Antibody recognition of an actinomycete DEAD/DEAH box helicase

The target is a DEAD/DEAH box helicase from Actinomycetes, or possibly one domain of it. Its site combines a helical region with a neighbouring stretch of strand and loop that carries a proline and several arginines. The binder is an antibody Fv. The structures and binding effects described here are predictions only, computed rather than measured.

Target sequence: MVLAAADPANAYGAALPWPEPPEGAGHKPGRKAGSLVVLVDGDLTLYMERGGKTLLAWPTDPEDPSLRAAAEALANAARAGALGTVTVERTNGVSALTSPLGRALESAGFNATPRGLRLRA

Starting Fv: VH: QVQLQQSGPELVRPGVSVKISCKGSGYTFTEYLVHWVKQSHAKSLEWIGVFDPKDDETNYNQKFKGRATMTVDKSSSTAYMELARLTSEDSAIYYCARVPPGLSSKKRDEYWGQGTSVTVSS VL: DIVLTQSPASLAVSLGQRATISCRASESIVRRGIQQLNWFQQKPGQPPKLLISAASNLESGVPARFIGSGSGTDFSLNIHPVEEDDTAMYFCQQNFEYPLTFGGGTKLEIK

Here is the predicted structure of the unmutated complex.
């Protein structure tokens, strides 16, 4: 489920604390305008900053079913036009182009561009 | 049929800028990446950066970031690379290249321009 | 940055013999089973020309006597039999990550 980070249906940063940011991420999640969360079975799985350039992911195994489901949900939202034009440049503080986490995005249909991973129309 | 025609040789003084053009023909300009490469007298090749004309996305080699500026004019199918604050170490041949998008391709179908000689003289 | 180390820096080979050029990457350059190493030939006065992509894939119009091989960090280009037209500089190049990087080059001469 893809929600705005500030959506009332998202309990994280309101009724629930944000989970600890992934190691090396260099930024923290928040209920900011333009930021998104992806919940899988109610669990915070992905957090995307406004602009779509940076992605936090709590599962670190690229074969984790929750990570794959979240990547697919994000891809479906992008295909539906719900996200506008975004290129994911960094995942957990490292380049999306070479990270294991970026592999999940590629498997969901994101493709390499000079800056990062983008879903092509 | 695919051709990349670069602008002619440049002779410039230290401290000025040079802007090199690369006109593409025989293909859909916005569907391919443009790379820029420097070749010094010692034959060494250095990648300057890449420009995606479809989205105006760029990636610069940090060695050239802040001095090199890549742009395109889609209406004329022409890419440009401007290099600022030239020194004698910038004397080189500069190439543009057309490359398919992506980093995981078994076949690249890569085409290069003829090169532009830049000489920085004191 | 990924450093590519080519050897030898120059090589003189008799007509019809085998030329072997090696390229070693400072770290593995494999993505989804595809070796992200390319070989270029540059004849005097010409731009570089792509010969081989993905370590072993011959580009269109390239003779089968050019054979690329290797995986992970260790790659080679073999030319057999060497012909006079093969006098050139040869470069390896990785496209695994930005910045893209090249080997230092190998000059091939025919004795």
């Amino acid at each position: 489920m893809v929600l705005a980070a500030a959506d009332p249906a998202n309990a994280y940063g309101a009724a629930l604390p944000w989970p600890e940011p992934p190691e090396g991420a260099g930024h923290k999640p928040g209920r900011k305008a333009g930021s998104l969360v992806v919940l899988v079975d109610g669990d915070l799985t992905l957090y995307m900053e406004r602009g779509g350039k940076t992605l936090l992911a709590w599962p670190t195994d690229p074969e984790d079913p929750s990570l794959r489901a979240a990547a697919e949900a994000l891809a479906n939202a992008a295909r539906a036009g719900a996200l506008g034009t975004v290129t994911v440049e960094r995942t957990n503080g490292v380049s999306a182009l070479t990270s294991p986490l970026g592999r999940a995005l590629e498997s969901a249909g994101f493709n390499a561009t000079p800056r990062g991973l983008r879903l092509r129309a | 049929q695919v051709q990349l025609q670069q602008s002619g040789p440049e002779l410039v003084r230290p401290g000025v800028s040079v802007k090199i053009s690369c006109k593409g023909s025989g293909y859909t300009f916005t569907e391919y990446l443009v790379h820029w490469v420097k070749q010094s007298h010692a034959k060494s090749l250095e990648w300057i950066g890449v420009f995606d004309p479809k989205d105006d996305e760029t990636n610069y080699n940090q060695k050239f970031k802040g001095r090199a500026t890549m742009t395109v004019d889609k209406s004329s199918s022409t890419a440009y690379m401007e290099l600022a604050r030239l020194t004698s170490e910038d004397s080189a041949i500069y190439y543009c290249a057309r490359v398919p998008p992506g980093l995981s391709s078994k076949k690249r179908d890569e085409y290069w321009g003829q090169g532009t000689s830049v000489t920085v003289s004191s | 940055d990924i450093v590519l180390t080519q050897s030898p820096a120059s090589l003189a080979v008799s007509l019809g013999q085998r030329a072997t050029i090696s390229c070693r990457a400072s770290e593995s350059i494999v993505r989804r089973g595809i070796q992200q190493l390319n070989w270029f030939q540059q004849k005097p006065g010409q731009p570089p020309k792509l010969l081989i992509s993905a370590a072993s894939n011959l580009e269109s119009g390239v003779p089968a006597r050019f054979i690329g091989s290797g995986s992970g960090t260790d790659f080679s280009l073999n030319i057999h039999p060497v012909e006079e037209d093969d006098t050139a500089m040869y470069f390896c190049q990785q496209n695994f990550e930005y910045p893209l990087t090249f080997g230092g080059g190998t000059k091939l001469e025919i004795k």

Numbering is sequential along each chain. Binder residues are marked HC (heavy chain) or LC (light chain), and unmarked residues belong to the target. At the outset, CDR-H2 lies against Pro114 and presents acidic side chains to Arg118, while CDR-L1 reaches Leu97, Arg103 and Glu106. The starting design is the first running best.

The mutant with HC L103I, LC R32H and LC Y98L is predicted to perform worse than the running best. Originally, HC Leu103 in CDR-H3 grazes Leu97 and Ala112, LC Arg32 in CDR-L1 lies along Arg103, and LC Tyr98 in CDR-L3 covers Leu97 and Pro114. Shorter LC side chains may lose that reach, but the mutant cannot be placed reliably.

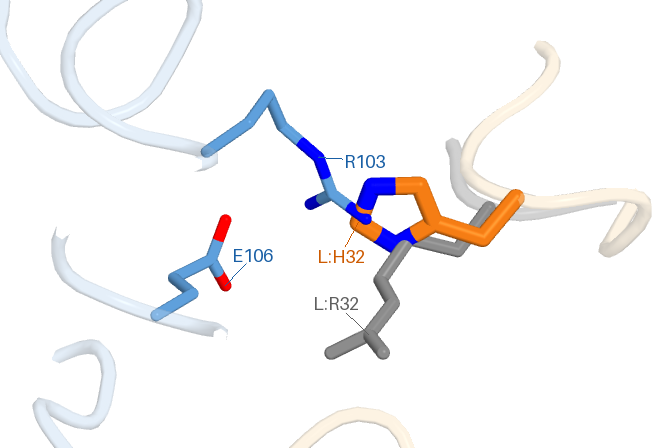
LC R32H overlaid on the earlier pose near Arg103 and Glu106, with the old side chain gray, the new one orange and target residues blue. Each close-up shows one of several predicted models, with close polar atoms joined by dashes; the text follows the consensus of the predictions, so the two can differ.

Following HC E57H and LC F96Q, the modelled complex shows impaired binding. HC Glu57 in CDR-H2 hydrogen-bonds to Thr87, Thr113 and the Arg115 backbone and pairs with Arg118, whereas LC Phe96 in CDR-L3 only brushes Thr98. Losing the negative charge is a plausible cause, though the new pose is uncertain and neither change is isolated.

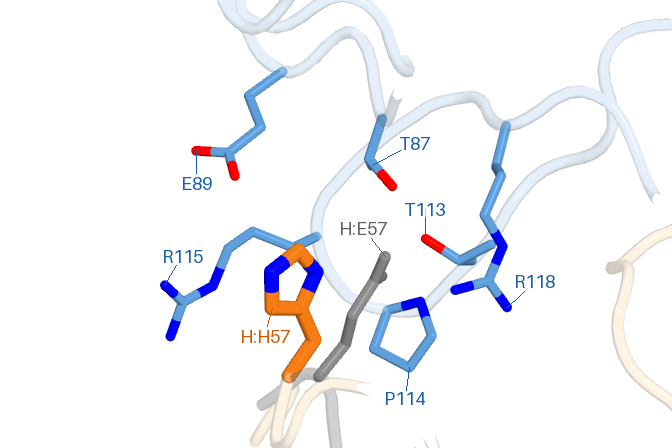
HC E57H near Thr87, Thr113, Arg115 and Arg118.

Per the model, HC L33W probably enhances recognition of the target. Leucine at this CDR-H1 position meets only Pro114, while tryptophan spans Ala112, Thr113 and Pro114. The broad indole, a good partner for a proline ring, apparently outweighs the loss of the hydrogen bond from HC Glu57 to the Arg115 backbone. This mutant becomes the running best.

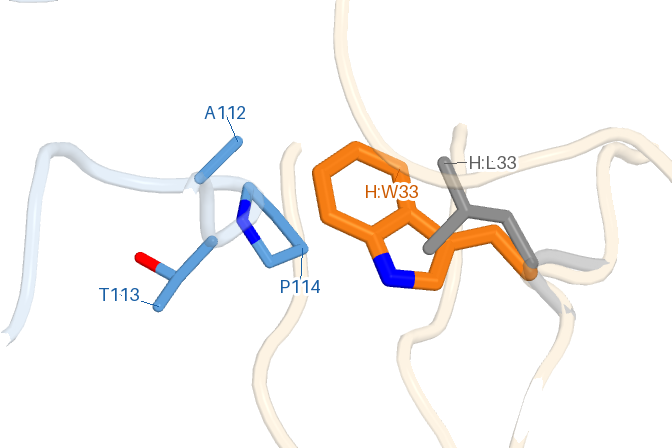
HC L33W beside Ala112, Thr113 and Pro114, with the old binder overlaid on the new pose.

With HC E57Y, HC S104N and LC F96T, predicted affinity is greatly diminished. HC Ser104 in CDR-H3 has no lasting contact and LC Phe96 very little, so suspicion falls on removing the salt bridge from HC Glu57 to Arg118. No dependable pose emerges to confirm this.

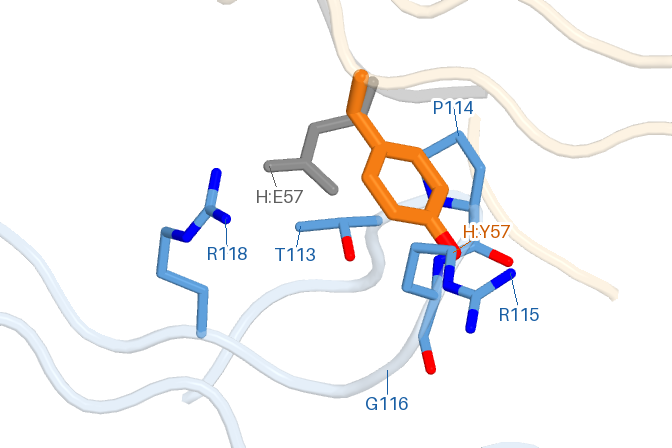
HC E57Y overlaid on the earlier pose near Pro114, Arg115 and Arg118.

Against the target, the form with HC D55E, HC E57D and HC G102Y is computed to outperform the running best. In CDR-H2, the longer HC Glu55 retains salt bridges to Arg118 and Arg120 and adds contact with Thr113. The shorter HC Asp57 hydrogen-bonds to Thr113 and pairs with Arg115 as well as Arg118. In CDR-H3, where glycine scarcely reached Ala112, HC Tyr102 rests against Leu97. Better-placed charges and added nonpolar contact may both contribute, and all three changes are carried forward.

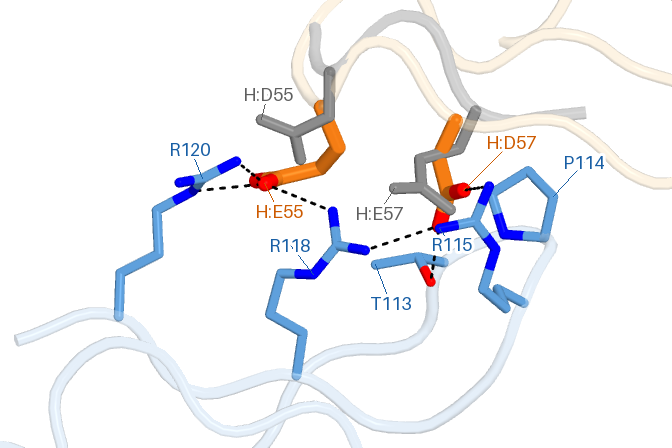
HC E57D and HC D55E near Thr113, Arg115, Arg118 and Arg120.

After HC V50M, HC D57L and HC L103T, the complex is expected to show severely impaired binding. Leucine cannot reproduce the salt bridges of HC Asp57, methionine may crowd Pro114 where HC Val50 of CDR-H2 sits, and threonine offers Glu106 and Ala112 less surface than HC Leu103. Without a credible pose, these remain conjectures.

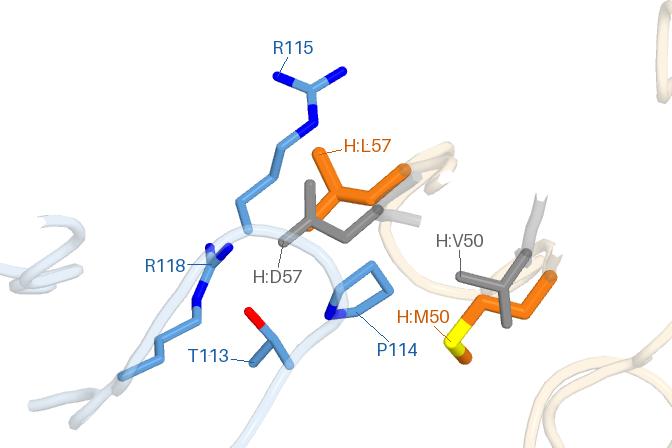
HC D57L and HC V50M near Pro114, Arg115 and Arg118.

The reversion HC W33L probably impairs recognition severely, according to the model. Leucine keeps Pro114 but gives up Ala112 and Thr113. The binder shifts, separating HC Tyr102 from Leu97 and breaking the hydrogen bond from HC Asp57 to Thr113. The indole thus seems to position other loops as well.

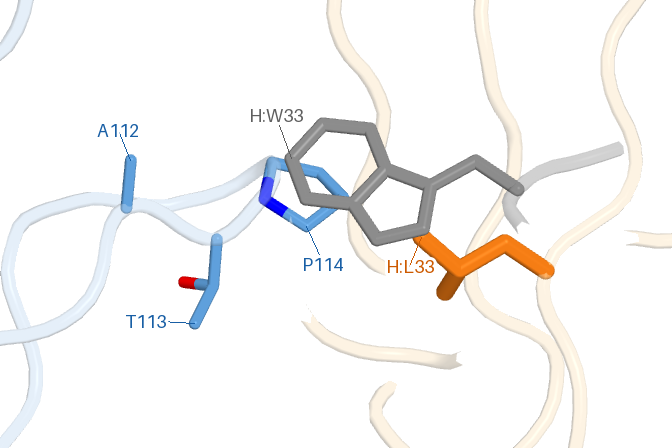
HC W33L beside Ala112, Thr113 and Pro114.

For LC Y98T, computed affinity is diminished versus the running best. Threonine still touches Pro114, but the pose moves: HC Trp33 leaves Ala112, and HC Asp52 of CDR-H2 displaces HC Glu55 as a partner of Arg118. The larger tyrosine may brace the binder around the proline.

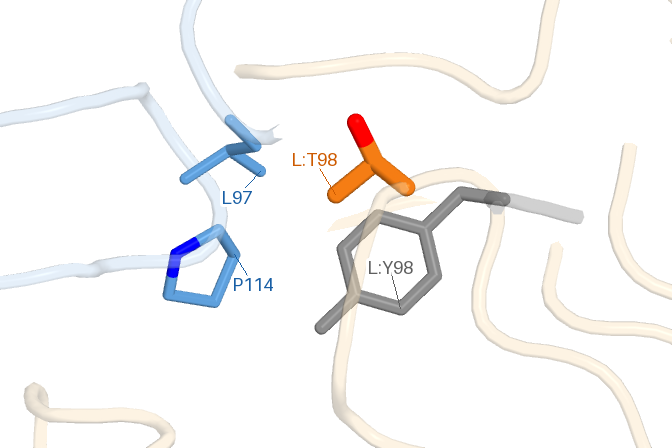
LC Y98T near Leu97 and Pro114.

The form with HC D57I, HC L103V and LC R31Y is predicted to perform on a par with the running best, which is kept. It binds in a different pose. HC Ile57 trades the arginine contacts for Leu97 and Thr98, and HC Val103 leaves Glu106 and Ala112 to graze Arg115. In CDR-L1, LC Tyr31 abandons arginine's faint contact with Leu97 and Thr98, meets Thr87 and Arg115, and hydrogen-bonds to Glu89. These new contacts may compensate for the missing acid.

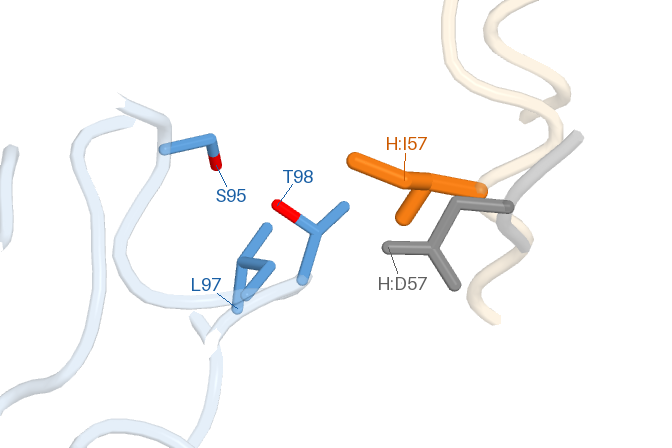
HC D57I near Ser95, Leu97 and Thr98, with the old binder overlaid on the new pose.

Following HC D56G, the modelled complex shows impaired binding. Neither residue at this CDR-H2 position holds a contact with the target, so contacts do not explain the result. Glycine might loosen the loop between HC Glu55 and HC Asp57.

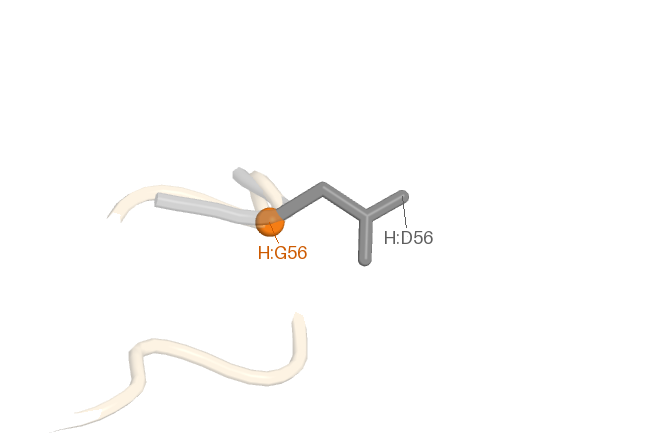
HC D56G, with the old binder overlaid on the new pose and no target residue close enough to draw.

Per the model, HC W33D probably weakens recognition. The small, charged aspartate replaces none of the indole's contacts from Ala112 to Pro114. As the pose shifts, HC Val50 and HC Asp52 also leave Pro114. New salt bridges from HC Asp52 to Arg118 and Arg120 apparently cannot make up the loss.

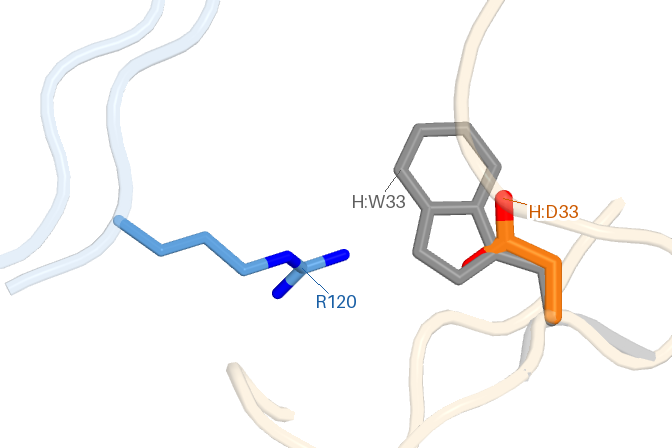
HC W33D and Arg120, with the old binder overlaid on the new pose.

With HC T58I, LC R31H and LC Y98I, predicted affinity falls below the running best. HC residue 58 in CDR-H2 remains marginal to Pro114 and Arg115, and LC His31 gains contact with Thr98 and a hydrogen bond to its backbone. LC Ile98, however, hardly reaches Pro114. Loss of the tyrosine is a likely cause, consistent with LC Y98T.

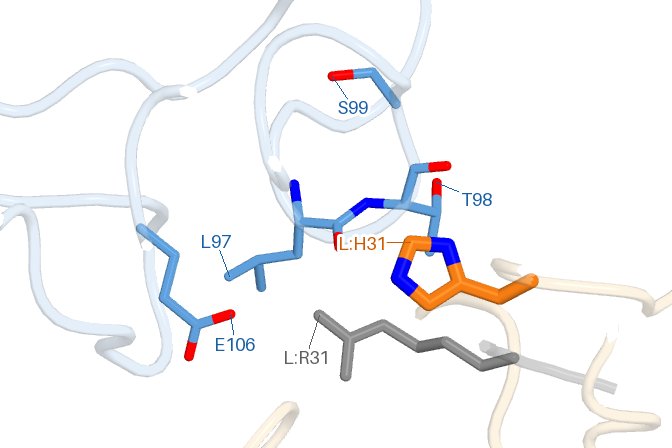
LC R31H near Leu97, Thr98 and Glu106.

The form with LC R31L and LC N57T is expected to perform better than the running best. Leucine settles against Thr98, which arginine only skimmed, and LC Phe96 closes on it too. LC residue 57 in CDR-L2 has no steady contact before or after. Nonpolar contact with the threonine is the likelier explanation, though it is not isolated. Both changes are kept.

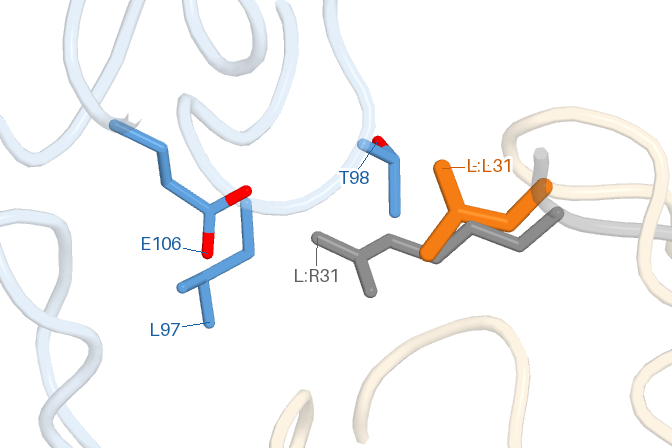
LC R31L near Leu97, Thr98 and Glu106.

Following HC W33D, HC D52E and HC D57E, predicted binding is greatly impaired. HC Glu52 exchanges Pro114 for salt bridges with Arg115 and Arg118, while HC Glu57 pairs only with Arg115. The indole's contacts vanish, and the shifted pose pulls HC Val50 and HC Asn59 of CDR-H2 off Pro114. Charge pairing seems a poor substitute for enclosing the proline.

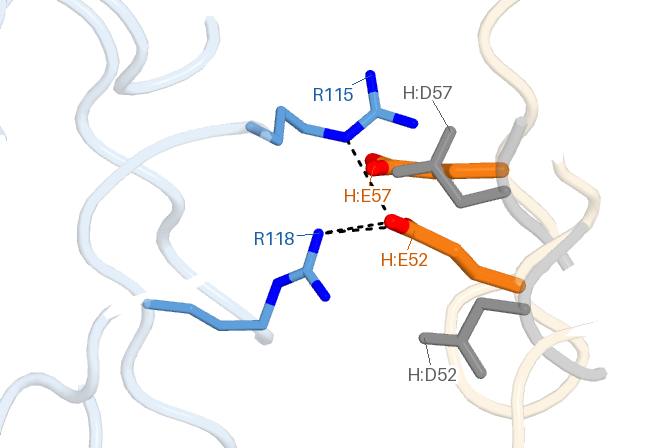
HC D57E and HC D52E near Arg115 and Arg118, with the old binder overlaid on the new pose.

Made alone in the current running best, HC W33D probably impairs modelled recognition severely. Aspartate again makes no stable contact, HC Val50 and HC Asp52 leave Pro114, and the shift brings HC Lys54 near the like-charged Arg120. This change could therefore account for much of the preceding loss.

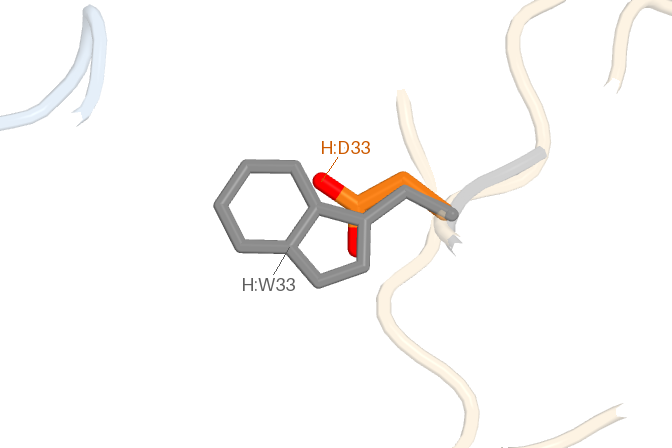
HC W33D, with the old binder overlaid on the new pose and no target residue close enough to draw.

For HC E31K, HC L103S and LC F96Y, computed affinity improves over the running best. HC residue 31 in CDR-H1 stays out of contact, HC Ser103 relinquishes Glu106 and Ala112, and LC Tyr96 meets Thr98 as phenylalanine did. HC Asp57 loses its hydrogen bond to Thr113. The contacts do not account for the gain, but all three changes are carried forward.

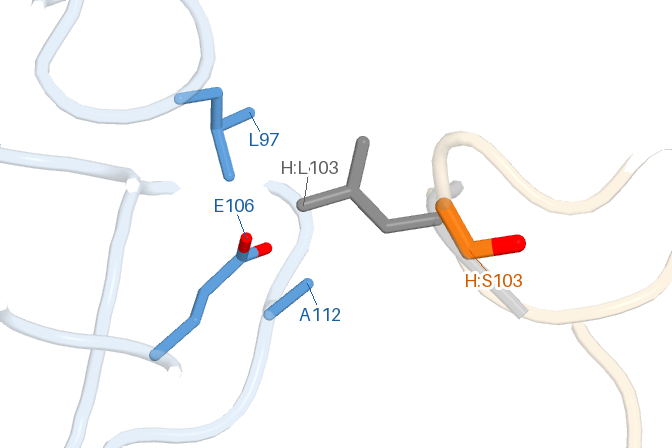
HC L103S near Leu97, Glu106 and Ala112.

The form with HC D52N, HC Y102V and LC R32V is predicted to perform far worse than the running best. Beforehand, HC Asp52 touches Pro114, HC Tyr102 covers Leu97, and LC Arg32 hydrogen-bonds to the Leu97 backbone and pairs with Glu106, despite lying against Arg103. Valines may be too short to hold this helical region, but no trustworthy pose is obtained and the effects cannot be separated.

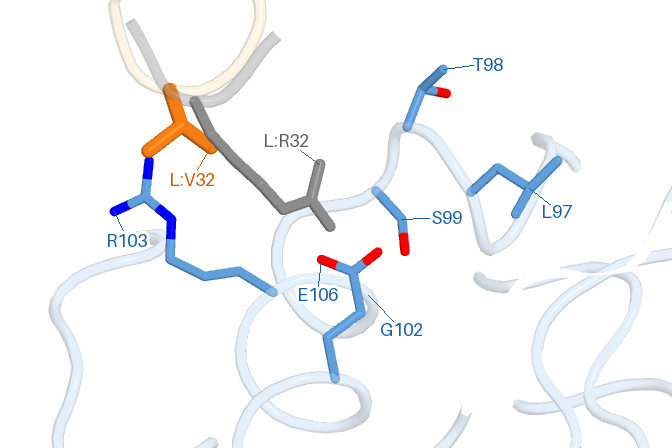
LC R32V overlaid on the earlier pose near Leu97, Arg103 and Glu106.

The best design overall carries HC E31K, L33W, D55E, E57D, G102Y and L103S, with LC R31L, N57T and F96Y. It is predicted to bind far better than the start, and its interface is modelled with confidence.

Final Fv: VH: QVQLQQSGPELVRPGVSVKISCKGSGYTFTKYWVHWVKQSHAKSLEWIGVFDPKEDDTNYNQKFKGRATMTVDKSSSTAYMELARLTSEDSAIYYCARVPPYSSSKKRDEYWGQGTSVTVSS VL: DIVLTQSPASLAVSLGQRATISCRASESIVLRGIQQLNWFQQKPGQPPKLLISAASTLESGVPARFIGSGSGTDFSLNIHPVEEDDTAMYFCQQNYEYPLTFGGGTKLEIK

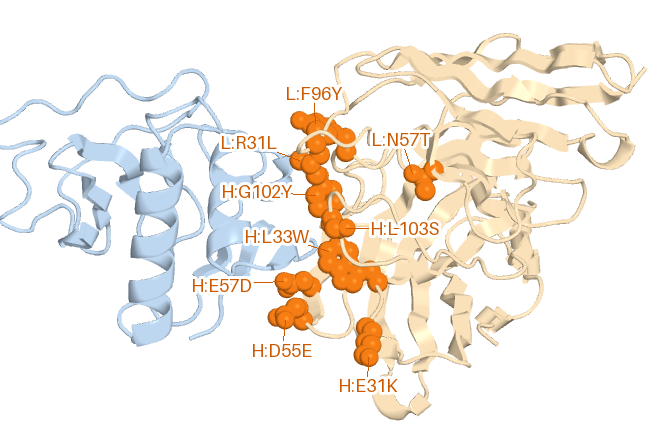
The final complex, with the target pale blue, the binder pale orange and side chains that differ from the start as orange spheres.

The predictions favor a binder that encloses Pro114. The clearest preferences are for tryptophan at HC 33, spanning Ala112 to Pro114, and tyrosine at LC 98, with HC Val50, HC Asp52 and HC Asn59 completing the enclosure. In this pose, the arginines around Arg118 appear to suit acids at HC 55 and HC 57. The helical region is served by nonpolar surface, with HC Tyr102 against Leu97 and LC Leu31 and LC Tyr96 against Thr98, and by LC Arg32 pairing with Glu106. These preferences are less certain because they come from combined changes. The predictions argue against smaller side chains at HC 33 or LC 98, glycine at HC 56, and salt bridges gained at the expense of contact with the proline.